# Fitting an antibody to an ArsR-type helix-turn-helix protein

The site on this target, an HTH ArsR-type domain-containing protein from Bacillota, mixes glutamates, arginines and amides with small hydrophobic patches. A binder that covers it must displace water from polar groups and offer them suitable partners in return. Ours is an antibody Fv with a heavy chain (HC) and a light chain (LC).

Target sequence: MEVKTDAHKAYMIQKAQLIKAMAHPIRLCVLDELIQNGEKNVSQINDCMGVSQSNLSQHLSKLRDLGIVESTKLGNQIYYRCEREDVIAIVNVIMRGER

Starting design: VH: EVQLVESGGGLVQPGGSLRLSCAASGLILLNNIIRWVRQAPGKGLEWVSLIIGERNIKYADSVKGRFIISRHNSKNILYLQMNSLRAEDTAVYFCARSEARGALGVWGQGTAVTVSA VL: DIQLTQSPSFLSASVGDRVTITCRASQGDDDYLAWYQQKPGRAPKLLIYAVSSLQSGVPSRFSGSGSGTVFTLTISSLQPEDFATYYCQQRPLYQITFGQGTKLEIK

Co-folded model of the target and the binder:
């Protein structure tokens, strides 16, 4: 009989969803940029991977919908940031010395 | 248990320098958002500095160019190097971890700095 | 730059009273307002984050509300340990701004 609870199963699903959301070249680059260089709007992030702003916006929307990044509207601009400890820790481990 | 412990405060003359330390246990400073916040005697709270990750460092305008935040990753200690100190820098200095939505959920007890002729 | 103005700056109340403290932002709409309690000689203690979310371990007599530029902290039935200074805080980008504080004393 499995001793794990329904809460434990939900926890594992949530953690897998986090890893899945990060497992993309554009999203990983965006997260590293936001963590290491601070809040940015879409045009400021665009230099990361050289993709269209509409493509980048789709990735940012996915990260925001999953609660991985936050956004703040300031004037006509939307600024994104990543401040979750678990995400920062994962990015730091993955990017160690290899930027 | 998560703890932050500040040290290095003291009495210093105007124009002098002082290095504050914030030792962390129960968390890894590199993976957390850490801020310095100060409180002048009988006054309110004032944000001083921020460090996130390797390079995301910010300062309040009142200390920019005079204060330097840094971190020793393997020792898990945060520093605040305070140069060209002024009387208005007299305060208790706290280090704090940012949590949900920028709220500061973990605070040290603070270390007192007095800048006096 | 956002400035936060608390009212009142000073409040005298009795145990059992209902107390409300207001925090007004000079500009912006920010759903990331926090409230802190501070006793003399101690570090601030987080009470409320994200306007109305109660921090773990904080008694349910504390509550937060508001939107836009006006936010409130309410203590429904004041206890002896609640006499302290209270601060609101916002964070629009990387900067943190605190209100000037409200000192709550025994009447």
């Amino acid at each position: 009989m499995e001793v794990k609870t329904d809460a434990h199963k939900a926890y594992m699903i949530q953690k897998a969803q986090l890893i899945k959301a990060m497992a993309h070249p554009i999203r990983l680059c965006v997260l590293d940029e936001l963590i290491q260089n601070g809040e940015k709007n879409v045009s400021q992030i665009n230099d990361c991977m050289g993709v269209s702003q509409s493509n980048l916006s789709q990735h940012l929307s996915k990260l925001r919908d999953l609660g991985i990044v936050e956004s703040t509207k300031l004037g006509n601009q939307i600024y994104y940031r990543c401040e979750r400890e678990d995400v920062i820790a994962i990015v730091n481990v993955i990017m160690r010395g290899e930027r | 248990e998560v703890q932050l412990v500040e040290s290095g405060g003291g009495l210093v003359q105007p124009g002098g320098s002082l290095r504050l330390s914030c030792a962390a246990s129960g968390l890894i400073l590199l993976n957390n958002i850490i801020r310095w916040v100060r409180q002048a005697p009988g006054k309110g709270l004032e944000w001083v500095s921020l460090i996130i990750g390797e390079r995301n460092i910010k300062y309040a305008d009142s200390v920019k160019g005079r204060f330097i935040i840094s971190r020793h990753n393997s020792k898990n200690i945060l520093y605040l190097q305070m140069n060209s100190l002024r009387a208005e820098d007299t305060a208790v200095y706290f280090c704090a971890r940012s949590e949900a939505r920028g709220a500061l959920g973990v605070w040290g007890q603070g270390t007192a700095v007095t800048v006096s002729a | 730059d956002i400035q936060l103005t608390q009212s009142p700056s000073f409040l005298s109340a009795s145990v059992g009273d209902r107390v409300t403290i207001t925090c007004r932002a000079s500009q912006g709409d920010d759903d990331y307002l926090a409230w802190y309690q501070q006793k003399p000689g101690r570090a601030p203690k987080l009470l409320i984050y994200a306007v109305s979310s109660l921090q773990s371990g904080v008694p349910s007599r504390f509550s937060g509300s508001g939107s836009g530029t006006v936010f409130t902290l309410t203590i429904s039935s004041l206890q002896p340990e609640d006499f302290a200074t209270y601060y609101c805080q916002q964070r629009p980008l990387y900067q943190i701004t605190f209100g000037q504080g409200t000192k709550l004393e025994i009447k």

Every structure and binding outcome here is a prediction, with no measurement behind it. Residues are numbered sequentially along each chain, not by an antibody scheme, and those without an HC or LC label belong to the target. Each round makes swaps in the reference, the best design so far.

## The CDR-H2 and CDR-L3 contacts

Round 1 tries HC G53L + LC R91K. The glycine only grazes Q36, while the arginine forms a salt bridge with E83 and lies against the similarly charged R81. The resulting complex is predicted to be far looser than with the reference. No reliable binding geometry emerges, so neither swap can be singled out.

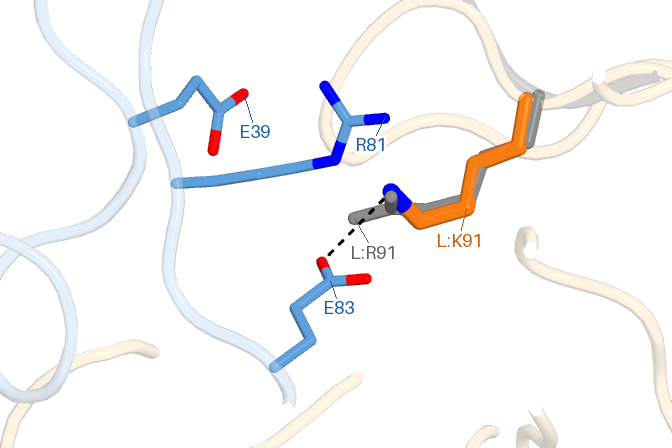
LC R91K near E39, R81 and E83, with the old side chain gray, the new one orange and target residues blue. The close-ups each come from a single predicted structure, whose polar contacts are dashed; the text follows the consensus of the predictions, so the two can differ.

Round 2 makes HC E54Y, where the glutamate's backbone hydrogen-bonds to Q36. With this swap, predicted affinity stays about where it was, and the reference is unchanged. The tyrosine keeps that bond and rests against Q36, N92 and G97, but LC P92 loses its bond to T72, perhaps offsetting the added packing.

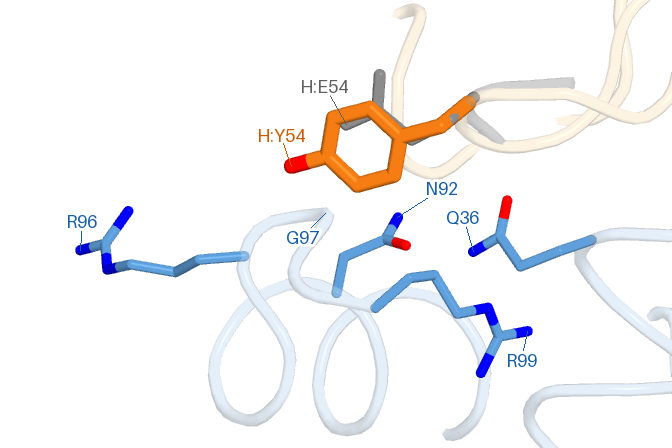
HC E54Y with Q36, N92, R96, G97 and R99.

Round 3 combines LC R91K + LC L93N + LC Y94F. The arginine pairs with E83, the leucine sits against E39, L74 and Y79, and the tyrosine meets E39 through packing and a backbone hydrogen bond. In a word, the prediction is worse, and by a wide margin. The binder cannot be placed with confidence; a polar asparagine may be a poor match for the greasy patch at L74 and Y79.

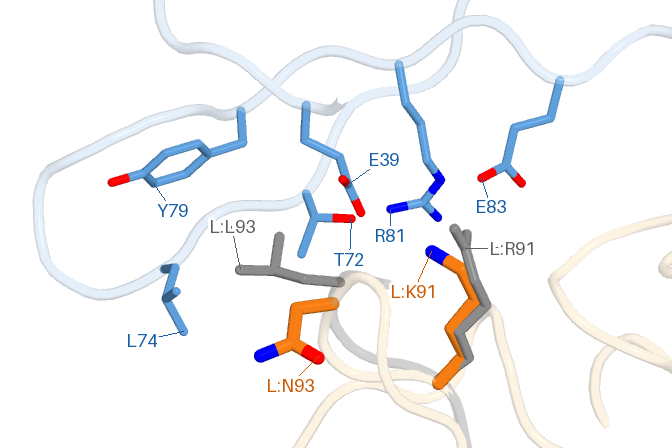
LC R91K + LC L93N laid onto the earlier design's pose, near E39, L74, Y79, R81 and E83.

Round 4 tests HC I33W + LC R91F. Both original residues contact E83, and the CDR-H1 isoleucine also touches I88. Provided these swaps are present, the binder's hold is expected to loosen greatly. Again there is no dependable model. Every variant lacking LC R91 has fared badly, suggesting that its salt bridge matters, although other swaps always came along.

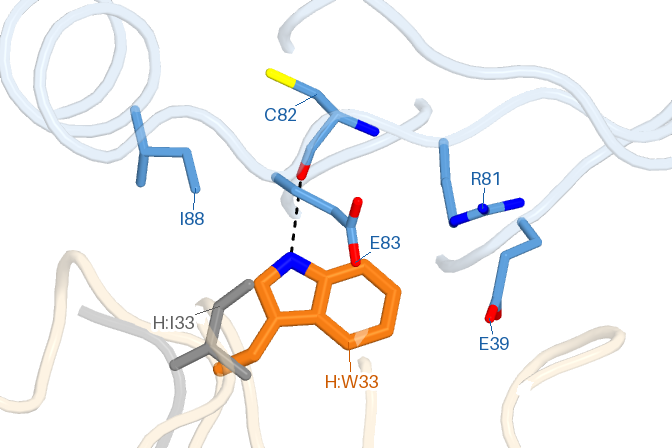
HC I33W with R81, C82, E83 and I88.

## Along the helices bearing Q36 and N92

Round 5 alters CDR-H2 with HC I52M + HC G53N + HC N56I. The first two positions barely reach the target, whereas HC N56 hydrogen-bonds to the backbone of I35 and Q36. This complex is predicted to be looser than with the reference. HC N53 now bonds to that backbone and HC I56 lies against N37 and G38, but contacts elsewhere with Q36, I88 and N92 disappear. The new loop may seat its neighbors less well.

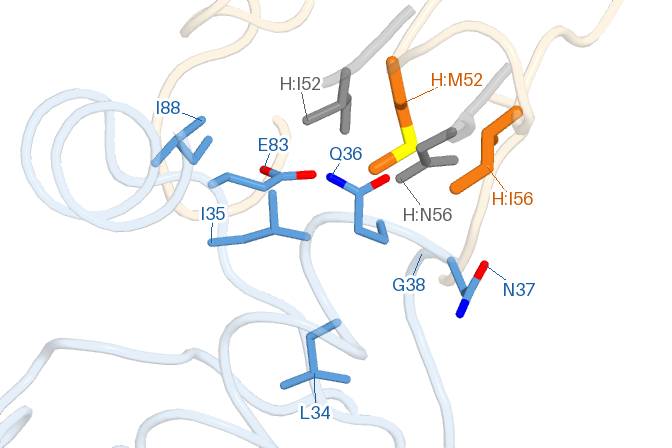
HC N56I + HC I52M with I35, Q36, N37, G38, E83 and I88.

Round 6 brings HC L30Y + LC Y32K + LC P92W. The leucine and proline make backbone hydrogen bonds to N92 and T72 respectively, and the tyrosine brushes E70 and R81. With these swaps, computed affinity falls. HC Y30 gains a bond to R99 and LC W92 leans on L74, but HC N31 and HC N32 lose their bonds to N92 and E85. The larger rings may displace existing contacts.

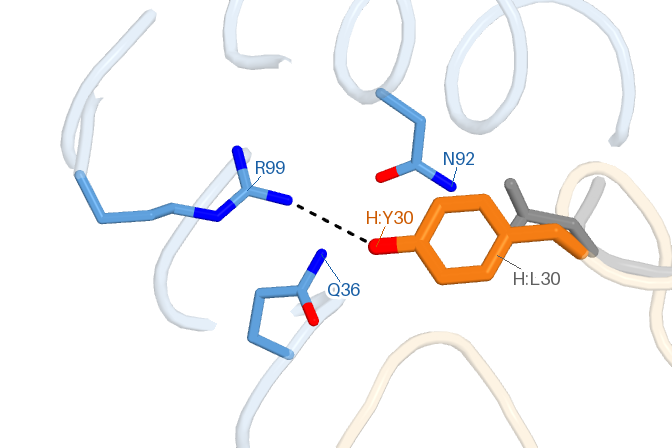
HC L30Y with Q36, N92 and R99.

Round 7 applies HC N31S + HC N32Y + HC R55S. HC N31 touches A89 and bonds to N92, HC N32 bonds to E85, and HC R55 lies along Q36, near the positive R99. The predicted verdict is much worse. With no trustworthy structure, the contacts cannot say why.

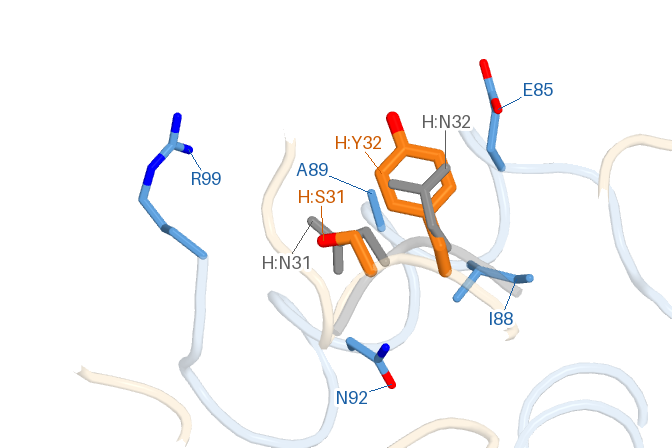
HC N31S + HC N32Y with E85, I88, A89 and N92.

Round 8 pairs HC E54H + HC R101F. The glutamate's backbone bonds to Q36, and the CDR-H3 arginine only skims E70. With both swaps present, the modelled hold loosens sharply. No convincing arrangement appears. Since HC position 54 tolerates tyrosine, losing a positive charge near E70 is a plausible cause, though unproven.

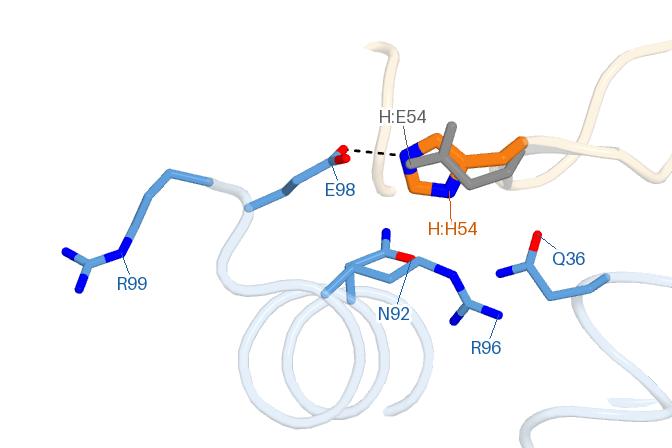
HC E54H with Q36, N92, R96, E98 and R99.

Round 9 introduces HC N31W + HC I33P + HC R97Y. The asparagine contacts A89 and N92, the isoleucine E83 and I88, and the arginine lightly touches E85. The complex is predicted to be far looser than with the reference. Its geometry is uncertain, but tryptophan could crowd the target helix and proline could distort CDR-H1.

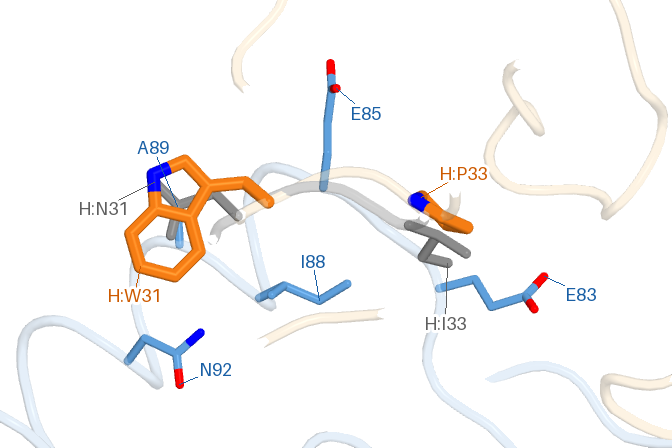
HC N31W + HC I33P with E83, E85, I88, A89 and N92.

Round 10 uses HC N31Y + HC E54L, replacing residues that hydrogen-bond to N92 and Q36 respectively. With this pair, predicted affinity falls steeply. The binder finds no clear placement. As in round 9, a large ring at HC position 31 may fit poorly beside A89.

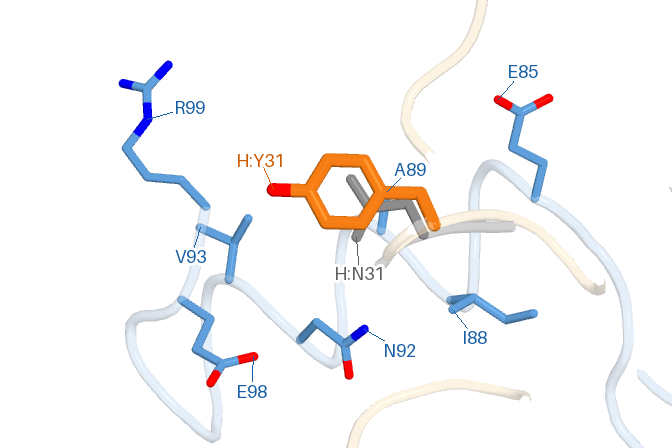
HC N31Y with E85, I88, A89, N92 and V93.

## Around E39, E83 and E85

Round 11 tries HC E54Y + LC P92L + LC Y94S. The old residues make backbone hydrogen bonds to Q36, T72 and E39 respectively, and the tyrosine also rests on E39. In a word, the prediction is better, and this design becomes the reference. HC Y54 lies against Q36, LC L92 trades the T72 bond for packing against L74, and LC S94 adds a hydrogen bond to E39. LC Y32 also gains a bond to R81. Leucine suits a hydrophobic neighbor and a hydroxyl suits a carboxylate, so, with HC E54Y neutral alone, the LC pair probably contributes.

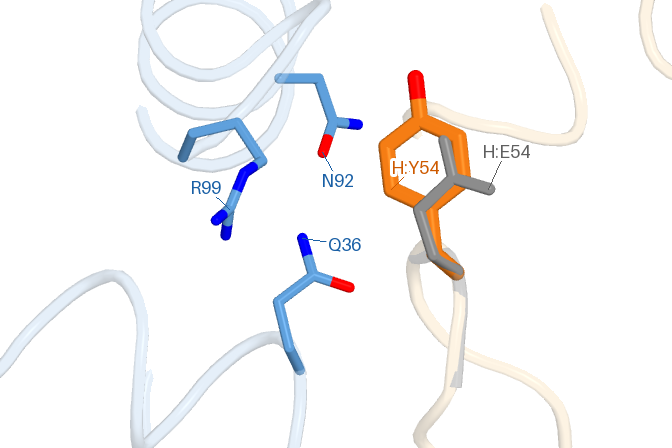
HC E54Y with Q36, N92 and R99.

Round 12 makes HC S98Q + LC D30Q, in CDR-H3 and CDR-L1, where neither old residue has a lasting target contact. Provided both are present, the hold is expected to tighten, and both enter the reference. HC Q98 hydrogen-bonds to E83, probably because glutamine reaches farther than serine. LC Q30 has no consistent partner at this stage, though removing a negative charge may help against an acidic site.

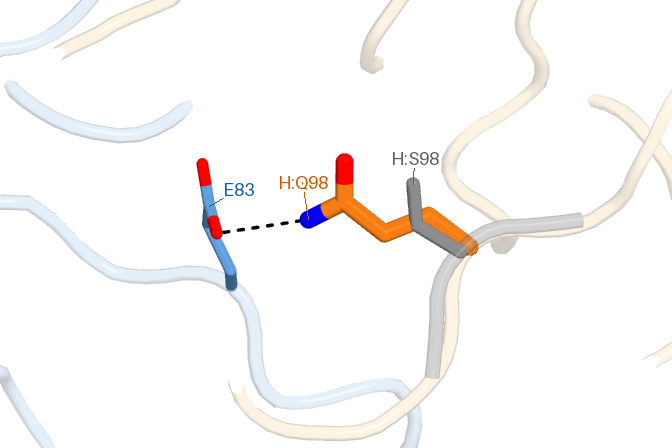
HC S98Q with E83.

Round 13 tests HC Y54E + LC S94G. In the reference, the tyrosine spreads across Q36, N92, R96 and G97, and the serine bonds to E39. The modelled complex is about as tight as before, so the reference stands. Both backbone bonds survive, and LC R91 gains a salt bridge to E39, possibly compensating for the lost ring and serine hydroxyl.

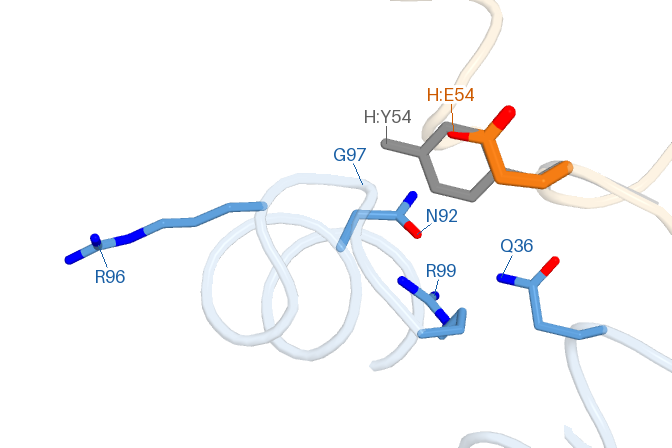
HC Y54E with Q36, N92, R96, G97 and R99.

Round 14 makes the single swap HC N32A, at an asparagine that touches and hydrogen-bonds to E85. With it, predicted affinity rises, and the alanine is carried forward. It scarcely reaches E85, but HC R97 now forms a salt bridge there. The smaller side chain apparently lets a charged partner replace a neutral one.

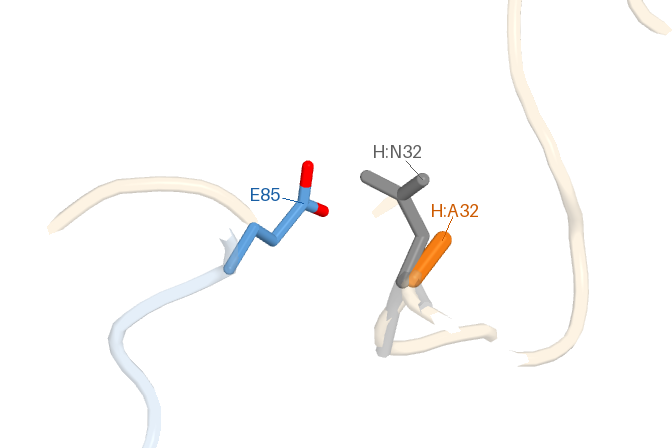
HC N32A with E85.

Round 15 combines HC N31H + HC I52P. The asparagine contacts A89 and N92, and the isoleucine now rests against E83. Summed up, the prediction is far worse. Histidine preserves those contacts and adds R99, but proline leaves E83, while HC Y54 loses its bond to Q36 and HC R55 its packing there. Proline may be reshaping CDR-H2, though its effect is not isolated.

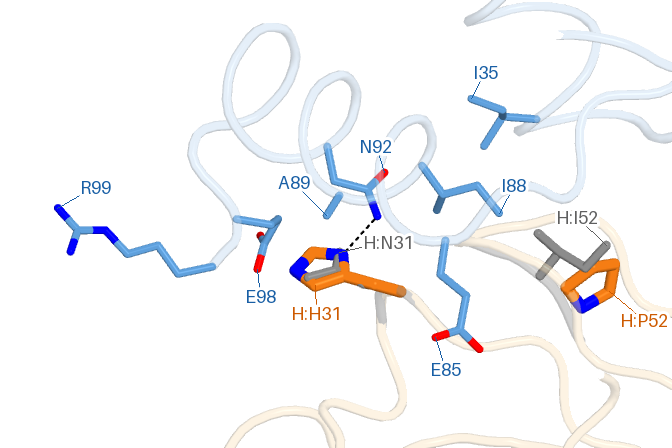
HC N31H + HC I52P with I35, E85, I88, A89, N92 and R99.

## The whole interface

The best design comes from round 14 and is predicted to bind far better than the start. It carries HC N32A + HC E54Y + HC S98Q + LC D30Q + LC P92L + LC Y94S.

Final design: VH: EVQLVESGGGLVQPGGSLRLSCAASGLILLNAIIRWVRQAPGKGLEWVSLIIGYRNIKYADSVKGRFIISRHNSKNILYLQMNSLRAEDTAVYFCARQEARGALGVWGQGTAVTVSA VL: DIQLTQSPSFLSASVGDRVTITCRASQGDQDYLAWYQQKPGRAPKLLIYAVSSLQSGVPSRFSGSGSGTVFTLTISSLQPEDFATYYCQQRLLSQITFGQGTKLEIK

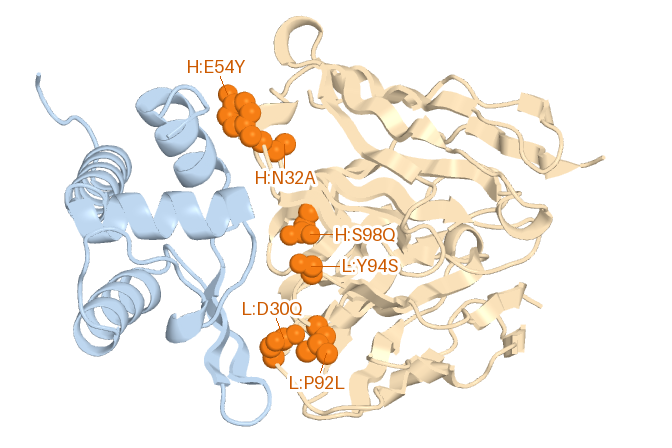
The final complex, with the target pale blue, the binder pale orange and side chains that differ from the start as orange spheres.

The predictions favor positive charges and hydrogen-bond donors facing the target's glutamates: LC R91 and HC Q98 at E83, HC R101 at E70, and HC R97 at E85, with a small residue at HC position 32. Amides serve the neutral polar groups, with HC N31 at N92, HC N56 at the I35 backbone and, in the final model, LC Q30 at T72. Medium-sized aliphatic side chains cover the hydrophobic patches, HC I33 at I88 and LC L93 at L74 and Y79. HC position 54 accepts tyrosine or glutamate.

The predictions disfavor combinations that replace those arginines or HC N31, or put proline at HC position 33 or 52, although none of these swaps is tested alone. Extra contacts appear worthwhile mainly when the surrounding network stays seated.